A surface that mixes exposed hydrophobic side chains with charged ones sets a binder two tasks: it must cover the nonpolar groups closely while leaving each charge with water or a suitable partner. The target here, an ANR family transcriptional regulator from Vibrio, poses this problem on a largely helical site.

Target sequence: MNSRKKTYLELAQKAVREERRRDWLEAANFWLGASQNAYGINLEWSKVRFDFCCIRYGIRPSTFSTHYFQEKGIRSPFTRF

Starting minibinder, 66 residues: QELVELSREDILEGAKSLIRMIAKKPKSPEKRKELRRLAKEYKRAGYPGIGELIKLYREVLKEAEQ

Structure prediction before any mutation:
Amino acid sequence: MNSRKKTYLELAQKAVREERRRDWLEAANFWLGASQNAYGINLEWSKVRFDFCCIRYGIRPSTFSTHYFQEKGIRSPFTRF
Amino acid sequence: QELVELSREDILEGAKSLIRMIAKKPKSPEKRKELRRLAKEYKRAGYPGIGELIKLYREVLKEAEQ
């Protein structure tokens, strides 16, 4: 398993844990990070989970970084904005 | 099909959550039938079509936005 797959797994596992805590915004944050380390079906899965978590939180995926900063007081490490 | 390397339980629960999100949203009989088929397969703890589920989920949500 290469380092990108290990990073994907770590971030996806954190995302799942945040989903269980019903922290949909932080779960979306970790799914975004997972998607940046994913290919093929893992990429599609992480993208669809990111979208799902944004919907559960009540935001459009395109506005994620703004809402993350507003709520957490820091920029997500996985956004460029 | 390549495994996502999350636990099967996590993938299965994620799949069920997608199905629940779109459960009442399909507008066509064909998509309602496909959703019922996928829901049945995931109840059997099957894992046969995560790609099919993702495709259907995206299509149903896009229709709901129109």

All structures and binding outcomes described here come from computation, and none has been measured.

The target offers nonpolar surface at Ile41, Trp45, Val48, Phe52 and Ile55, with charges such as Arg20, Glu44 and Arg49 alongside. The binder meets it with helices 1 and 3 and an N-terminal loop. Each variant is made from the best design so far, called the reference, which at first is the starting design.

## Variant 1: Leu12→Glu and Arg32→Leu

Predicted binding places Leu12→Glu with Arg32→Leu far below the reference. Neither Leu12 in binder helix 1 nor Arg32 in helix 2 keeps a regular contact with the target, yet the variant has no reliable bound arrangement. Lost contacts cannot explain this. The binder's own fold may suffer, through either mutation or both.

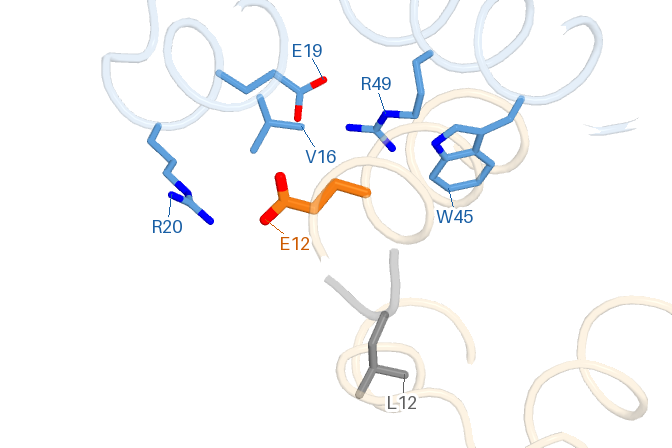
Leu12→Glu laid onto the reference pose, with the old side chain gray, the new one orange, and target Val16, Glu19, Arg20, Trp45 and Arg49 blue. Throughout, dashed lines are the polar contacts of just the one model drawn; only those that persist from model to model count as bonds in the text.

## Variant 2: Ala15→Pro

Next to the reference, the Ala15→Pro variant is predicted to bind far worse. Binder Ala15 only grazes target Trp45, but it lies within helix 1. Proline lacks the backbone NH that a helix needs for hydrogen bonding, so a distorted helix is a likely reason that no convincing complex emerges.

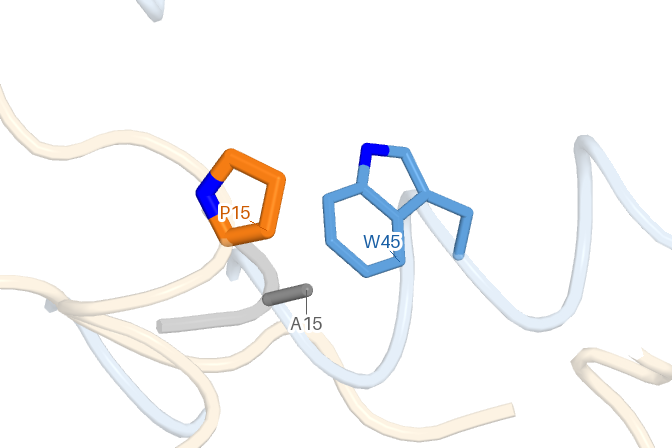
Ala15→Pro laid onto the reference pose beside target Trp45.

## Variant 3: Glu2→Asp and Leu3→Phe

Introducing Glu2→Asp and Leu3→Phe is expected to leave binding about the same. In the binder's N-terminal loop, position 2 trades a faint contact with target Lys5 for one with Ile41, while Phe3 brushes target Ile41 as well as Asn42. Nearby, binder Val4 settles against target Trp45, and binder Glu5 gains a salt bridge to Lys5 and a backbone hydrogen bond to Asn42. These added contacts bring no net advantage, and the mutations are not kept.

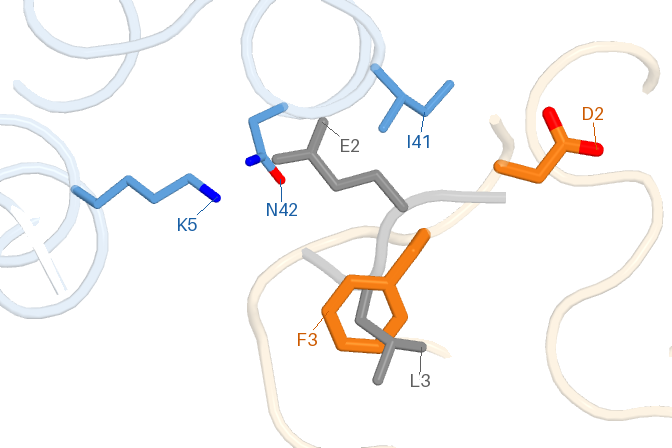
Glu2→Asp and Leu3→Phe with target Lys5, Ile41 and Asn42.

## Variant 4: Ser17→Tyr

For Ser17→Tyr, computed affinity is far lower than for the reference. Ser17, in binder helix 1, hydrogen-bonds to target Arg49 and rests against Phe52. Tyrosine also has a hydroxyl, but carries it at the end of a bulky ring. The variant cannot be placed with confidence, probably because that ring does not fit where serine does.

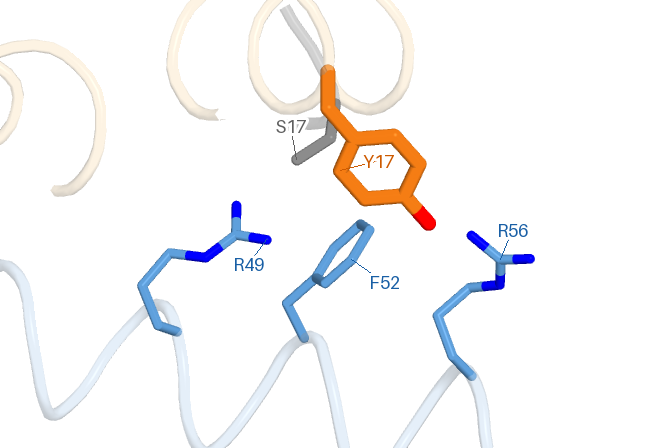
Ser17→Tyr laid onto the reference pose near target Arg49, Phe52 and Arg56.

## Variant 5: Val4→Ser

Carrying Val4→Ser, the binder is predicted to bind much as before. Val4, in the loop, lightly touches target Tyr8 and Asn42. Serine makes no lasting contact, while binder Glu5 gains a salt bridge to target Lys5. A hydrophobic side chain seems dispensable here, and the reference stays.

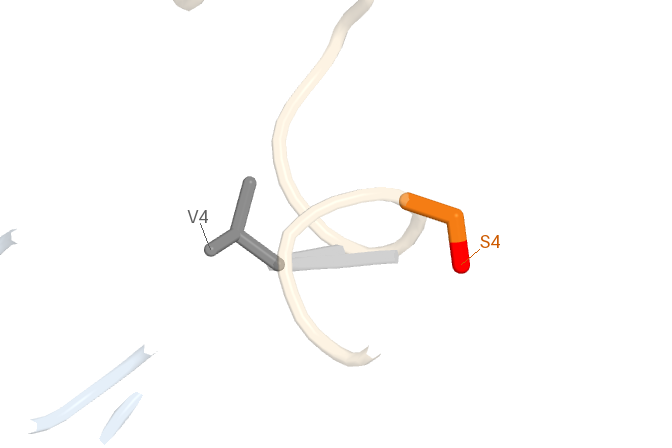
Val4→Ser, with the old binder laid onto the new pose and no target residue close enough to draw.

## Variant 6: Tyr57→Met

The modelled affinity of the Tyr57→Met variant comes out far behind the reference. Tyr57, in binder helix 3, lies against target Val48, and with methionine the binding mode becomes uncertain. Hydrophobic character alone appears insufficient: a flexible chain may be a poor substitute for a flat, rigid ring with a polar tip.

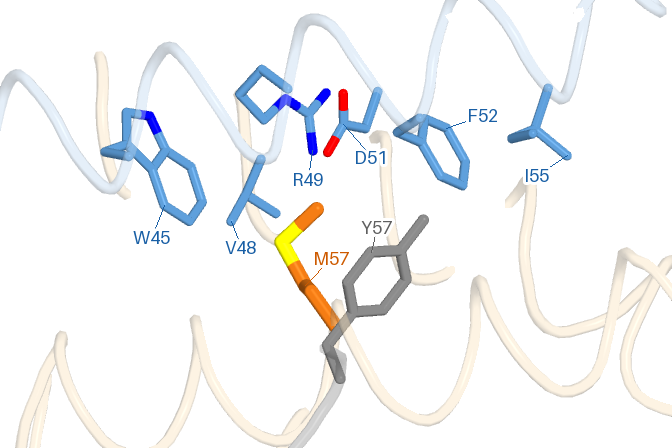
Tyr57→Met with target Trp45, Val48, Arg49, Asp51, Phe52 and Ile55.

## Variant 7: Ile54→Ala

The prediction for Ile54→Ala puts it far below the reference. From helix 3, binder Ile54 fits against target Glu44, Trp45 and Val48. Alanine's methyl group cannot fill the same space, so the mutation probably leaves a gap in the middle of the interface. No dependable complex is found.

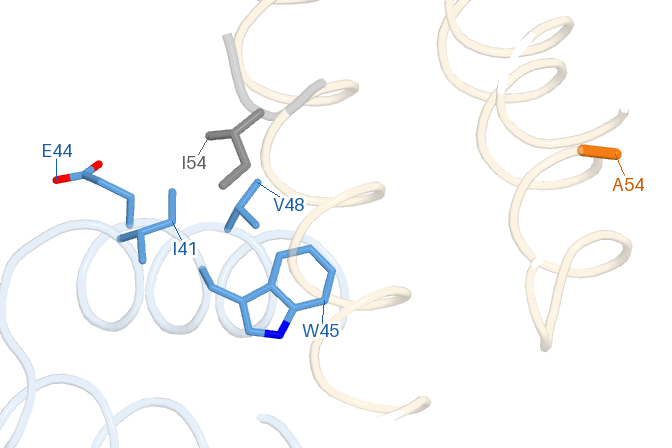
Ile54→Ala laid onto the reference pose near target Ile41, Glu44, Trp45 and Val48.

## Variant 8: Leu18→Trp

Compared with the reference, the Leu18→Trp variant is computed to bind far worse. Leu18, in binder helix 1, nestles among target Trp45, Val48 and Phe52, whereas the variant has no well-defined position on the target. Leucine seems to match this nonpolar hollow already, and the much larger indole probably holds the surfaces apart.

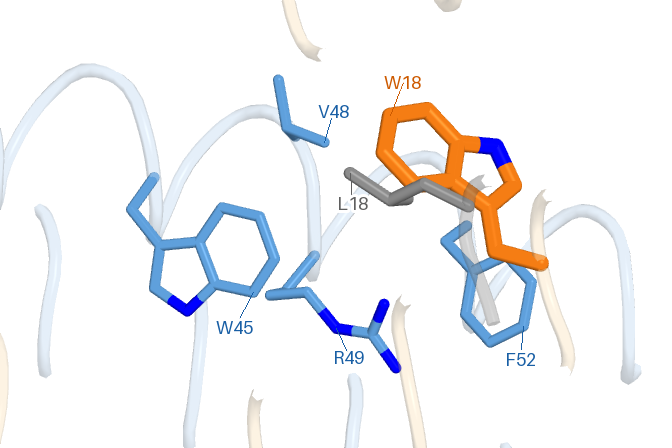
Leu18→Trp with target Trp45, Val48, Arg49 and Phe52.

## Variant 9: Val4→Ile and Leu61→Lys

Introducing Val4→Ile and Leu61→Lys is predicted to lower binding sharply. Binder Val4 skims target Tyr8 and Asn42, and Leu61 in helix 3 skims target Ile55. Such light contacts hardly explain why the variant lacks a reliable pose. Putting a charge near a nonpolar patch is the more drastic change, but the two effects cannot be separated.

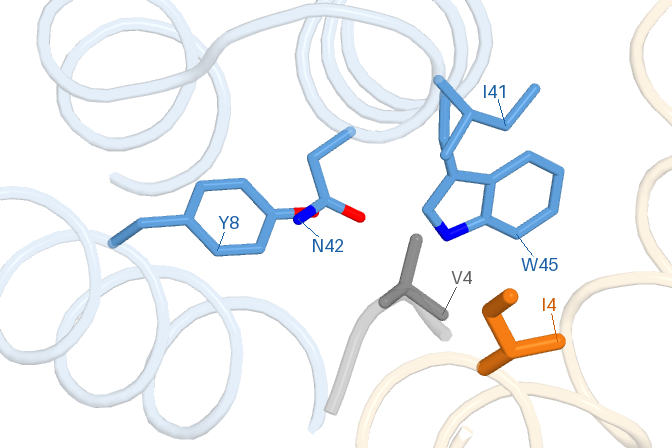
Val4→Ile with target Tyr8, Ile41, Asn42 and Trp45.

## Variant 10: Asp10→Ser and Tyr57→Arg

For Asp10→Ser with Tyr57→Arg, expected affinity is far lower than for the reference. Serine cannot reproduce the salt bridge from Asp10, in binder helix 1, to target Arg20. Arginine puts a charge where the tyrosine ring covers target Val48. No trustworthy complex results, and since losing Tyr57 alone is very costly in variant 6, the worth of the salt bridge remains unknown.

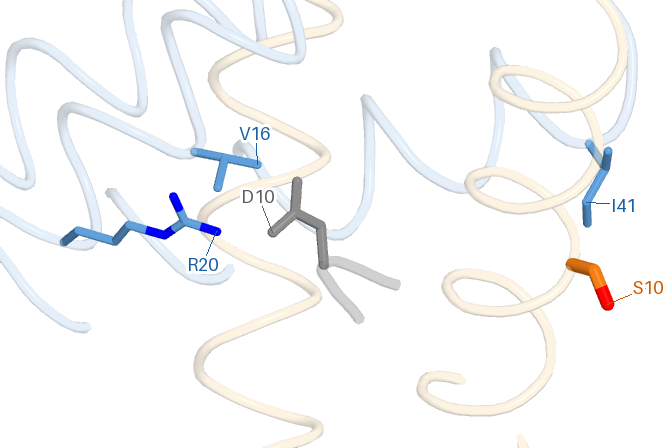
Asp10→Ser laid onto the reference pose with target Val16, Arg20 and Ile41.

## Variant 11: Arg58→Asp

With Arg58→Asp, the binder is predicted to bind far less readily. Arg58, in binder helix 3, forms a salt bridge with target Glu44 but also sits near the like charge of Lys47. An acid might suit that lysine, yet the variant finds no clear way to bind. Pairing with Glu44 appears to matter more, as aspartate would turn that attraction into repulsion.

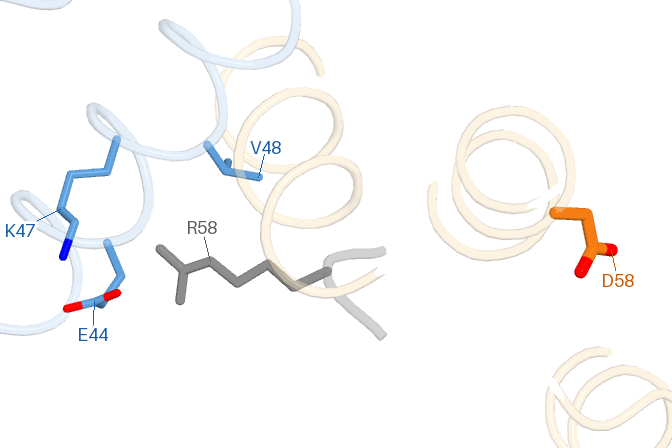
Arg58→Asp laid onto the reference pose near target Glu44, Lys47 and Val48.

## Variant 12: Leu18→His and Gly51→Ala

The computed affinity of the variant with Leu18→His and Gly51→Ala falls far behind the reference. Histidine brings a polar ring to the position facing target Trp45, Val48 and Phe52, while alanine adds a methyl where binder helix 3 just reaches target Ile41. The bound arrangement is again unresolved. Given variant 8, the loss of Leu18 is the likelier cause, though it is not isolated here.

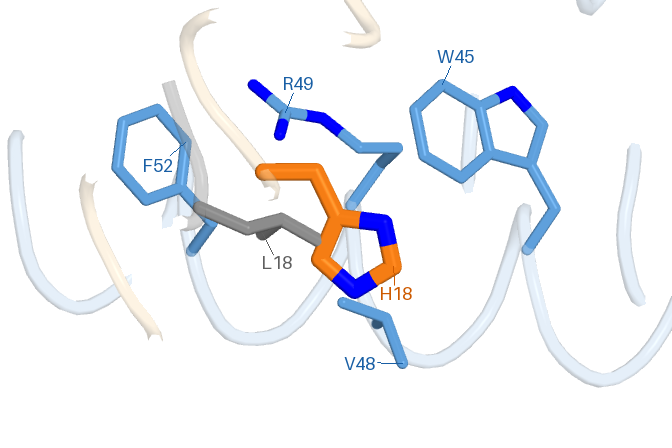
Leu18→His with target Trp45, Val48, Arg49 and Phe52.

## Variant 13: Pro26→Ala

Predicted binding places Pro26→Ala above the reference. Neither residue holds a contact with the target from this binder loop. The gain in contact appears elsewhere, as binder Leu61 now rests firmly on target Ile55. Releasing proline's backbone constraint may let the helices adjust, although the contacts do not establish this. The variant becomes the reference.

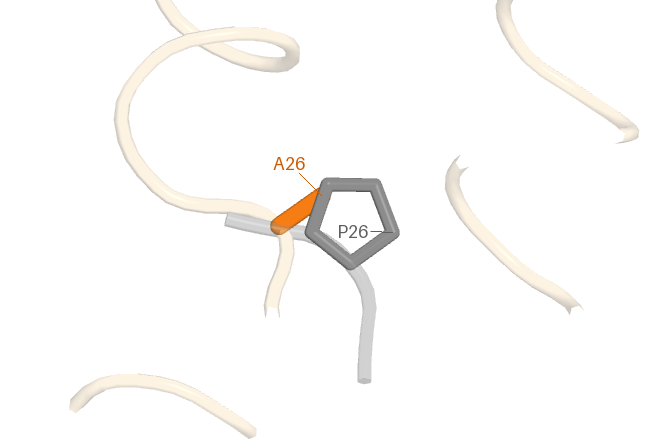
Pro26→Ala, with no target residue close enough to draw.

## Variant 14: Ser7→Pro and Gly51→Glu

Next to the new reference, the variant with Ser7→Pro and Gly51→Glu is predicted to bind better. Binder position 7, previously without a steady partner, now brushes target Gln13. Glu51 lies against target Ile41, which glycine scarcely reaches, and binder Glu5 gains a hydrogen bond to target Asn42.

Proline may steady the loop leading into helix 1, while glutamate favors a helix more than glycine does and offers methylene groups for packing. Either could account for the gain. Both are carried forward with Ala26.

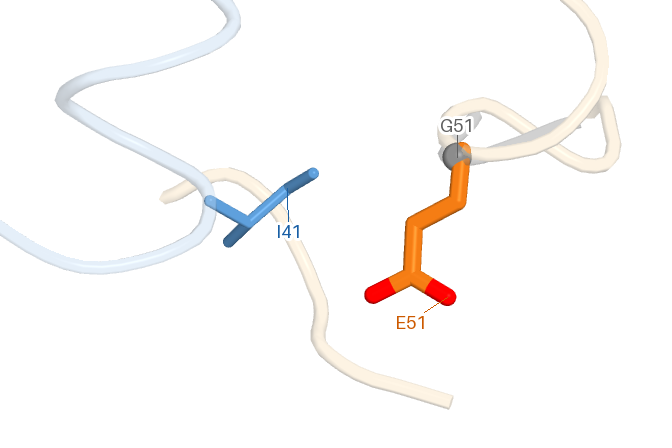
Gly51→Glu with target Ile41.

## Variant 15: Glu52→Asp

Introducing Glu52→Asp is expected to leave binding intact. This position in binder helix 3 has no persistent target contact with either side chain, so shortening it while keeping its charge plausibly matters little. The reference retains Glu52.

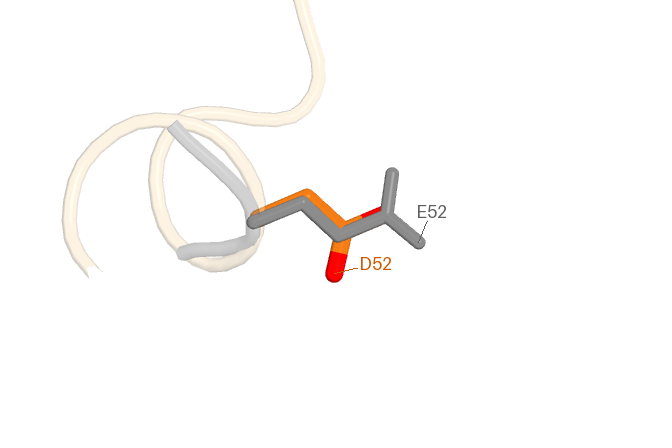
Glu52→Asp, with no target residue near enough to show.

## Variant 16: Leu6→Val

For Leu6→Val, modelled affinity is lower than for the reference. Binder Leu6 reaches from the loop to target Ala12 and Trp31, whereas the shorter valine lies against Tyr8. Binder Glu2 loses its packing and hydrogen bond with target Ile41, and Glu5 loses a hydrogen bond to target Asn42.

A new backbone hydrogen bond from binder Val4 to Asn42, and packing of binder Met21 against target Arg56, do not make up the difference. Leucine's reach seems to position the whole loop, and Leu6 stays.

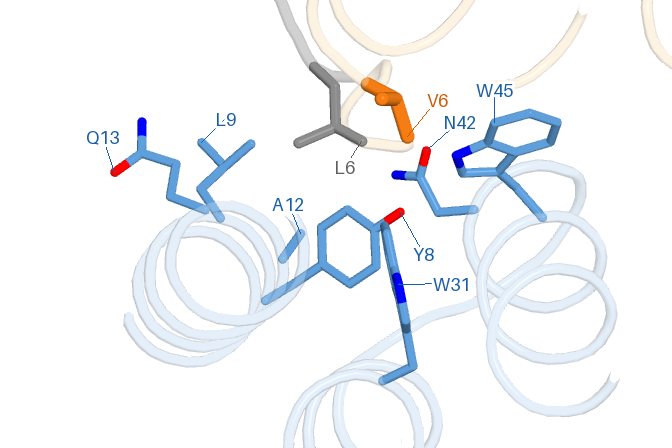
Leu6→Val with surrounding target residues, including Tyr8, Ala12, Trp31 and Asn42.

## Variant 17: Glu5→Lys and Leu6→Val

Carrying Glu5→Lys and Leu6→Val, the binder is predicted to bind far less readily. Binder Glu5 forms a salt bridge with target Lys5 and hydrogen bonds with Asn42; lysine gives these up and leans on target Leu9. Val6 only grazes target Tyr8, Leu9, Ala12 and Val16. Binder Glu2 again lets go of target Ile41, and Val4 loses target Trp45 while gaining a backbone hydrogen bond to Asn42.

The drop exceeds that for Leu6→Val alone, suggesting an added cost from reversing the charge beside target Lys5. Neither mutation is kept.

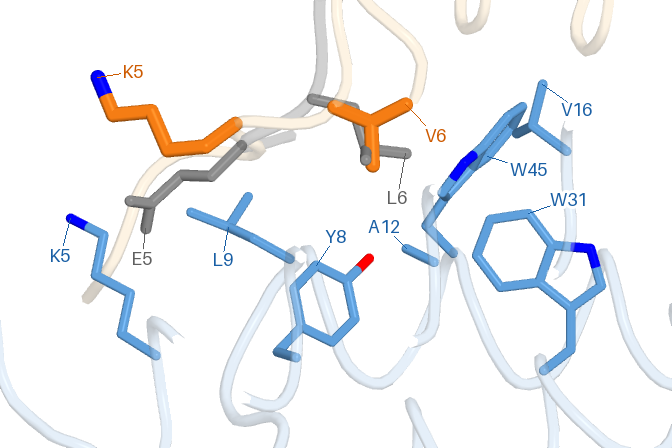
Glu5→Lys and Leu6→Val with target Lys5, Tyr8, Leu9, Ala12, Val16, Trp31 and Trp45.

## Variant 18: Leu61→Thr

The predicted affinity of the Leu61→Thr variant comes out about even with the reference. Binder Leu61 sits against target Ile55, while the smaller threonine makes only glancing contact with target Asp51 and Ile55. Close packing at this edge appears optional, which also cautions against crediting it for the gain in variant 13. The reference is unchanged.

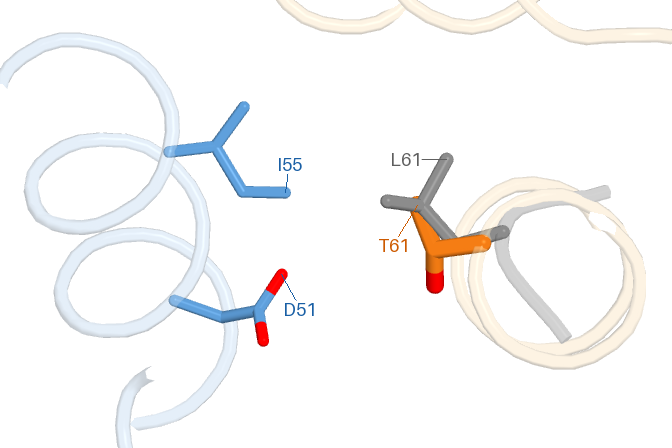
Leu61→Thr with target Asp51 and Ile55.

## What the target asks of a binder

The best design is variant 14, which carries Ser7→Pro, Pro26→Ala and Gly51→Glu. It is predicted to bind far better than the starting design, with a confidently modelled interface.

Final sequence: QELVELPREDILEGAKSLIRMIAKKAKSPEKRKELRRLAKEYKRAGYPGIEELIKLYREVLKEAEQ

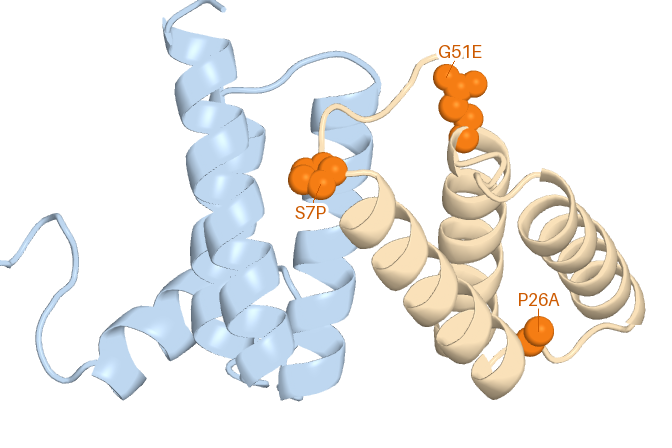
The final complex, with the target pale blue, the binder pale orange and the side chains that differ from the start as orange spheres.

The predictions favor a closely fitted nonpolar center, with binder Leu18, Ile54 and Tyr57 together covering target Trp45, Val48 and Phe52. Shape appears to matter as much as hydrophobicity, since every variant altering these positions fares far worse. Binder Ile11, Met21 and Ile50 extend the patch but are untested.

Around that center, they favor a small hydrogen-bonding residue at binder position 17 for target Arg49, a positive charge at 58 for target Glu44, and an acid at 5 for target Lys5. Binder Asp10 pairs with target Arg20, though its separate contribution is unknown. In the loops, they favor leucine's reach at 6 and alanine over proline at 26, while Pro7 is supported jointly with Glu51 in helix 3. Binder positions 2, 3, 4, 52 and 61 each tolerate at least one replacement.

The changes to avoid, on these predictions, are proline in the middle of helix 1, extra bulk at 17 or 18, a truncated side chain at 54, loss of the tyrosine at 57, and reversed charges at 5 or 58. Positions away from the target also need care, since changing them can move predicted binding in either direction.